A tyrosine in a loop of the target, a bacterial DUF2203 family protein, lay between the heavy and light chains of the starting antibody Fv. The site also took in the valine beside it, a helix bearing both hydrophobic and polar side chains, and a strand carrying an arginine.

Target sequence: MSDFQEKKYSIKEAEALIPGLKKDFEEIVELKKKLDDIGFDIVYGTFREGCSPNGTGSLPQDFLDFCGIIENNFHKVGILLRSLDEGIVDFPAKRGKDDVFITWIYPESKINYWYFPEEGYQEKKSIVDF

Starting Fv: VH: EVQLVQSGAEVKKPGSSVKVSCKASGYLFTVFSINWVRQAPGQGLEWMGEIDLYSDETFYAQKFQGRVTITADKSTSTAYMELSSLRSEDTAVYYCARAFIFVPELGALTYWGQGTTVTVSS VL: DIQMTQSPSSLSASVGDRVTITCRISENVDDFLAWYQQKPGKAPKLLIYAADKLADGVPSRFSGSGSGTDFTLTISSLQPEDFATYYCQHNSKFPYTFGQGTKLEIK

All structures and outcomes here were computed from models of the interface, and none was measured. Numbering runs sequentially along each chain, and antibody residues are marked heavy or light.

The first mutant was light A55G + S92Y. Light Ala55, in CDR-L2, had rested against target Tyr44, while light Ser92, in CDR-L3, had no lasting contact. Predicted affinity rose, and this became the current lead. The glycine only grazed Tyr44, but the new tyrosine hydrogen-bonded to the backbone of target Pro117, and light Asp56 gained a backbone hydrogen bond with target Tyr44. The tyrosine's reach or the glycine's flexibility could have helped, but the two were not separated.

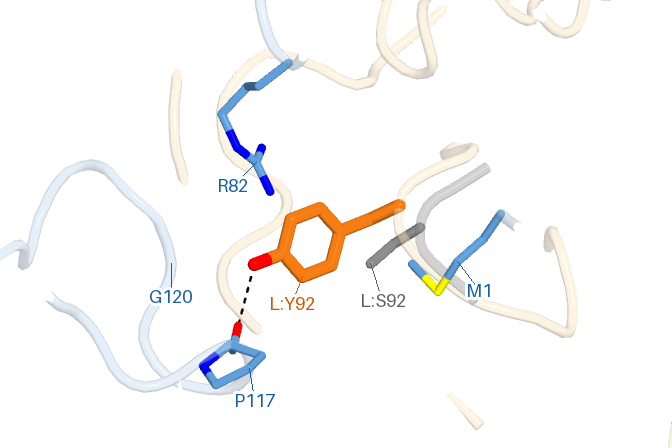
Light S92Y near target Arg82, Pro117 and Gly120, with the old side chain gray, the new one orange and target residues blue. Dashes in these pictures mark polar contacts in a single prediction; only those that persist from model to model count as bonds in the text.

Heavy E57N replaced a CDR-H2 glutamate that had brushed target Ser2 and Asp3. Predicted affinity held about level, so the change was left behind. The shorter, neutral asparagine found no steady partner, suggesting that those glancing contacts had contributed little.

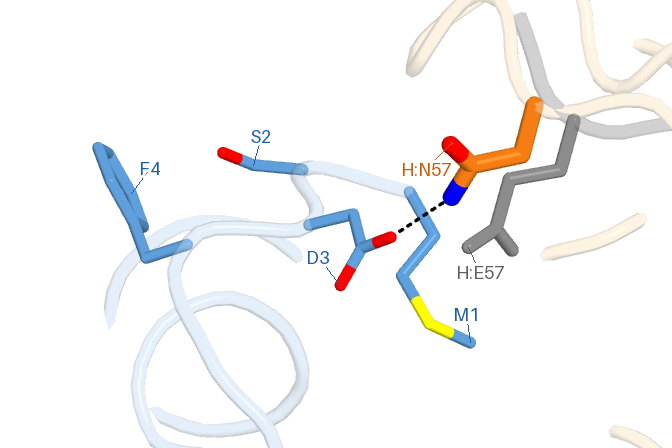
Heavy E57N beside target Ser2, Asp3 and Phe4.

Heavy Y27R + E105H changed a CDR-H1 tyrosine lying against target Leu59 and a CDR-H3 glutamate lying against target Ser83. Predicted affinity fell sharply, and the current lead stood. The antibody was modelled in a different pose, where the arginine formed a salt bridge with target Glu71 but sat near the like charge of target Lys76. The histidine made no sustained contact. With the whole pose altered, the loss could not be assigned to either change.

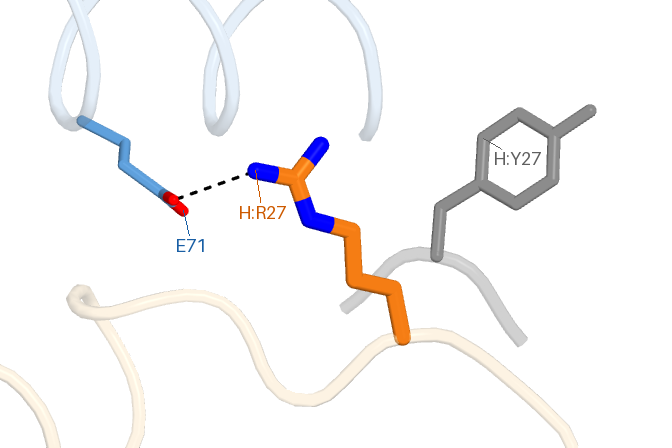
Heavy Y27R with target Glu71, the old antibody laid onto the new pose.

Heavy E105G + T110D removed the same glutamate from target Ser83 and changed a CDR-H3 threonine nestled against target Val43 and Tyr44. The fall in predicted affinity was large, and neither change was kept. The antibody could not be placed reliably, leaving no new contacts to interpret. Glycine may have loosened the loop, or aspartate may have been costly beside two largely nonpolar side chains.

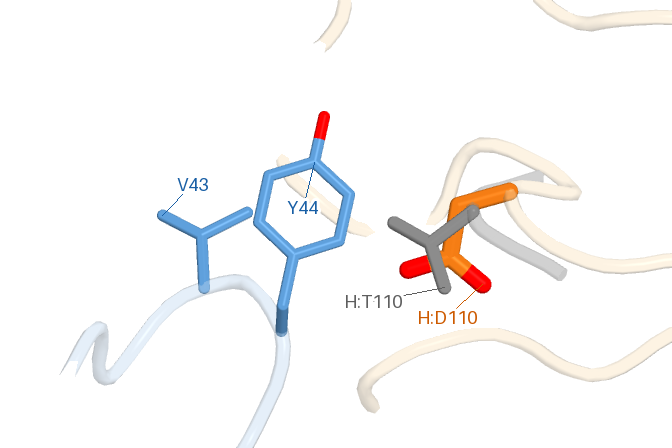
Heavy T110D with target Val43 and Tyr44.

Light F32L exchanged the CDR-L1 phenylalanine that had leaned on target Arg82. Predicted affinity fell, so the phenylalanine stayed. Leucine made no steady contact, and gains in CDR-H3 with target Ile70 and the Leu84 backbone did not compensate. An aromatic face can attract arginine's flat, positive end, an interaction that was probably missed here.

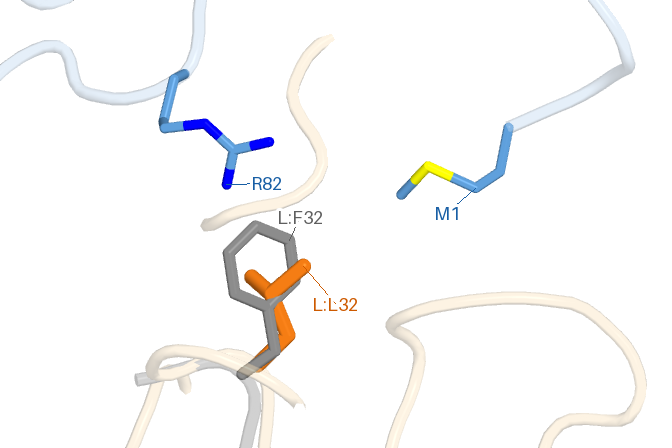
Light F32L near target Met1 and Arg82.

Heavy F32L + light Y92F altered an aromatic residue on each chain. Heavy Phe32, in CDR-H1, had covered target Tyr44 and Gly45, and light Tyr92 had bonded to the backbone of target Pro117. The pair lowered predicted affinity and was dropped. The leucine lost steady contact, while the phenylalanine, lacking a hydroxyl, merely skimmed target Met1 and Pro117. CDR-L1 also lost packing against target Glu119 and Gly120. Either the missing ring or the missing hydrogen bond could have been responsible.

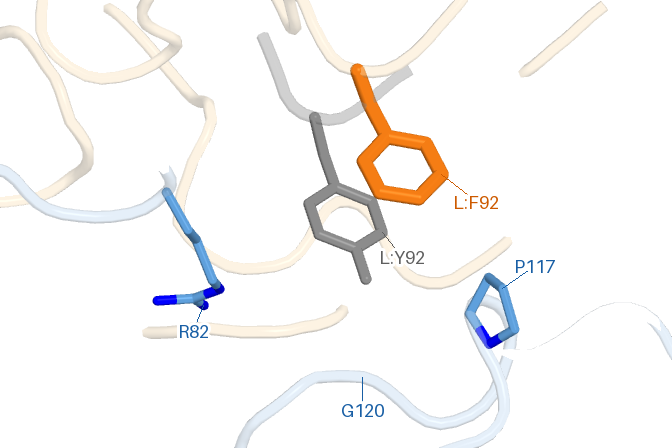
Light Y92F among target Arg82, Pro117 and Gly120.

Heavy Y111F took the hydroxyl from a CDR-H3 tyrosine that had touched target Tyr44 and hydrogen-bonded to target Thr46. There was no appreciable shift in predicted affinity, and the current lead remained. Phenylalanine packed against both residues, and heavy Phe102 gained a backbone hydrogen bond with target His75. This hydroxyl appeared dispensable.

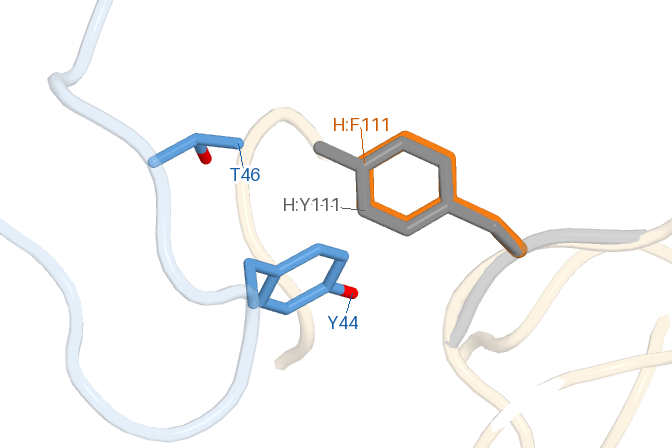
Heavy Y111F beside target Tyr44 and Thr46.

Light Y49P replaced a framework tyrosine that had sat against target Val43. Predicted affinity fell steeply, and the mutant was discarded. Proline kept no regular contact with the target. Besides giving up that packing, it may have distorted the approach to CDR-L2, since proline restricts the backbone and has no amide hydrogen to donate.

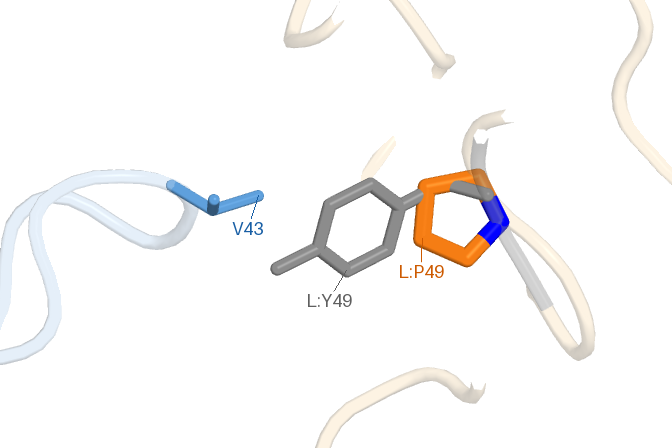
Light Y49P with target Val43.

Heavy T110V swapped the threonine against target Val43 and Tyr44 for a nonpolar residue of similar shape. Predicted affinity was essentially unchanged, and valine was not adopted. It packed only against Tyr44, while heavy Phe32 picked up target Phe63. The threonine hydroxyl seemed unnecessary, and extra hydrophobicity brought no evident benefit.

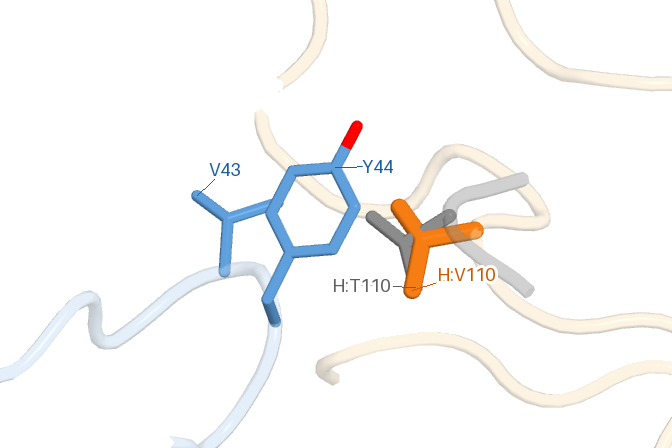
Heavy T110V beside target Val43 and Tyr44.

Heavy S55G + F102W changed a CDR-H2 serine at the fringe of target His75 and a CDR-H3 phenylalanine seated on Cys67, Ile70 and Glu71 of the target helix. A fall in predicted affinity left the current lead in place. Tryptophan packed against and hydrogen-bonded to target His75 but gave up the old seat, and heavy-chain contacts with target Leu59, Phe63 and Ser83 disappeared. The larger ring may have fitted poorly, although the glycine could also have contributed.

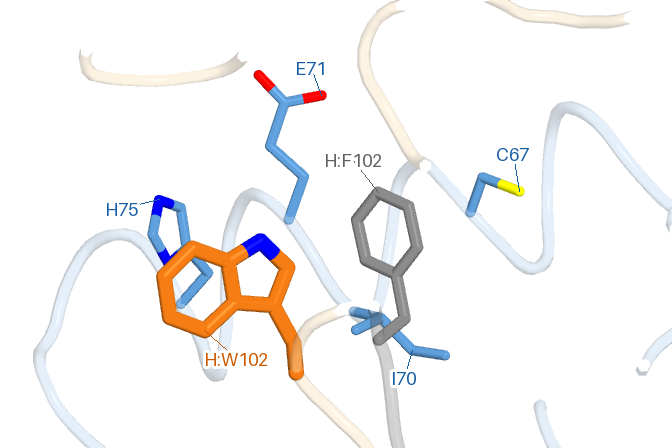
Heavy F102W along target Cys67, Ile70, Glu71 and His75.

Heavy Y54L replaced a CDR-H2 tyrosine that had lain against target Glu71. Predicted affinity rose, making this mutant the current lead. Leucine touched both Glu71 and His75 on the target, and heavy Phe102 also gained packing against that histidine. The smaller, branched side chain probably let both loops settle more snugly on the helix.

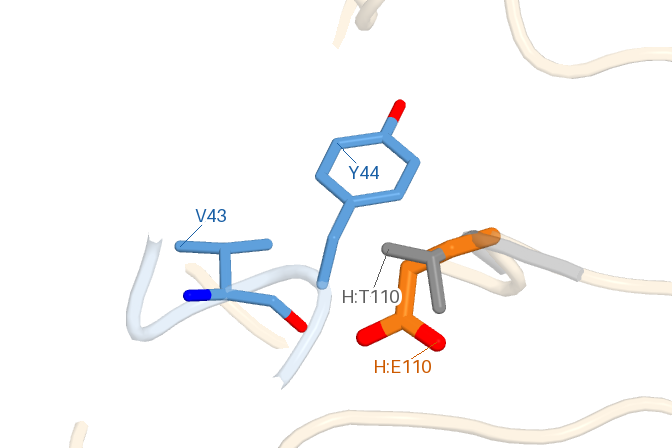
Heavy Y54L with target Glu71 and His75.

Heavy F102L + T110N changed the phenylalanine then spanning target Cys67, Ile70, Glu71 and His75, together with the threonine on target Val43 and Tyr44. The pair raised predicted affinity and was carried forward. Leucine kept those helix contacts except His75. Asparagine stayed against target Tyr44 and hydrogen-bonded to the backbone of target Val43, a residue that heavy Phe32 and Phe100 now also touched. Some packing was lost, including heavy Phe100 on target Phe63 and heavy Tyr111 on target Tyr44. A closer fit around the target valine was a plausible reason for the gain, but neither change was tried alone.

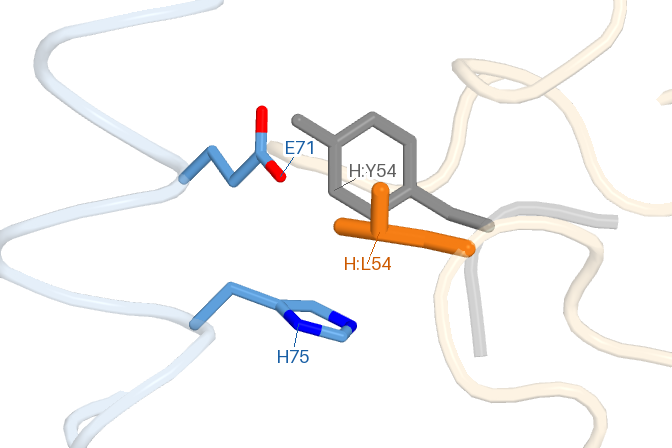
Heavy F102L along target Cys67, Ile70, Glu71 and His75.

Heavy S55D + light D31N changed the serine that grazed target His75 and a CDR-L1 aspartate with no steady target partner. Predicted affinity stayed about where it was, and the current lead was retained. The new aspartate still only brushed the histidine, and the asparagine remained unengaged, as might be expected of peripheral positions.

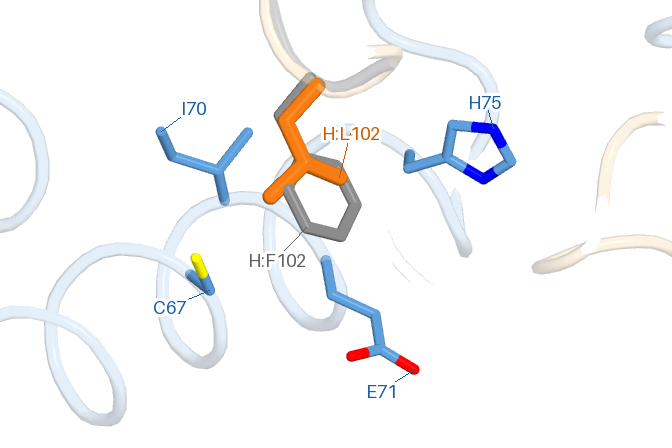
Heavy S55D near target Asp3 and His75.

The best design carried light A55G + S92Y and heavy Y54L + F102L + T110N. Its predicted affinity was far above that of the starting Fv, and its interface was modelled with confidence.

Final Fv: VH: EVQLVQSGAEVKKPGSSVKVSCKASGYLFTVFSINWVRQAPGQGLEWMGEIDLLSDETFYAQKFQGRVTITADKSTSTAYMELSSLRSEDTAVYYCARAFILVPELGALNYWGQGTTVTVSS VL: DIQMTQSPSSLSASVGDRVTITCRISENVDDFLAWYQQKPGKAPKLLIYAADKLGDGVPSRFSGSGSGTDFTLTISSLQPEDFATYYCQHNYKFPYTFGQGTKLEIK

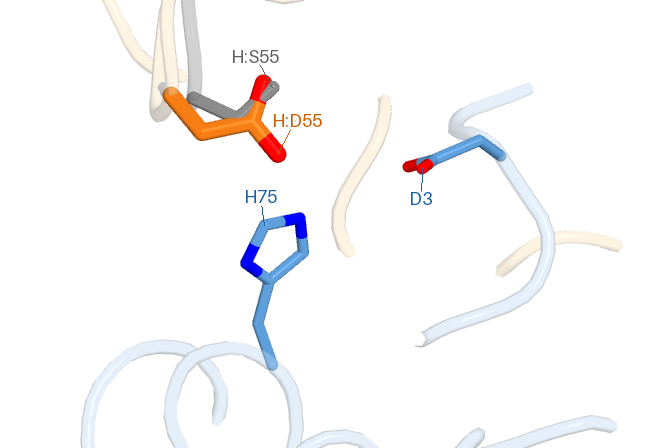

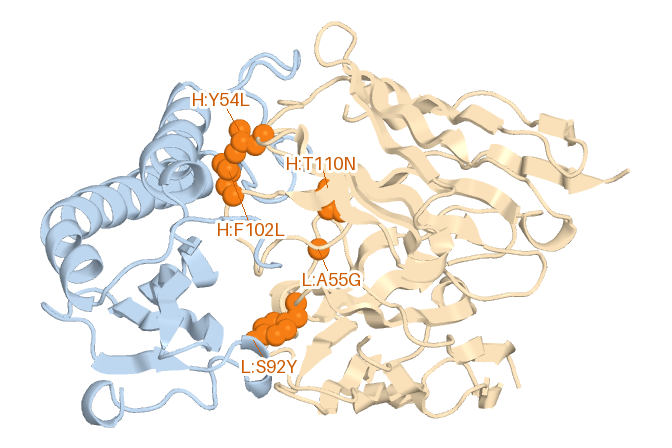

The whole final complex, with the target pale blue, the antibody pale orange and the side chains that differ from the start as orange spheres.

Taken together, the predictions favored enclosing target Val43 and Tyr44 with aromatic side chains at light 49, heavy 32 and heavy 100, while heavy Arg98 and Asn110 bonded to the backbone of that loop. Heavy 110 suited a compact, neutral residue: threonine and valine were comparable, and asparagine was part of a gain. On the target helix, the models favored leucine at heavy 54 against Glu71 and His75, and accommodated leucine at heavy 102 against Cys67, Ile70 and Glu71.

On the light-chain side, they favored an aromatic ring at light 32 against target Arg82. The best design also held salt bridges from light Asp30 to target Arg82 and from light Lys53 to target Asp85, with light Tyr92 reaching the backbone of target Pro117, though none of these was tested in isolation. The predictions argued against an acid at heavy 110, proline at light 49 and leucine at light 32. Less firmly, because these changes came in pairs, they disfavored tryptophan at heavy 102 and replacing heavy Tyr27, Phe32 or Glu105.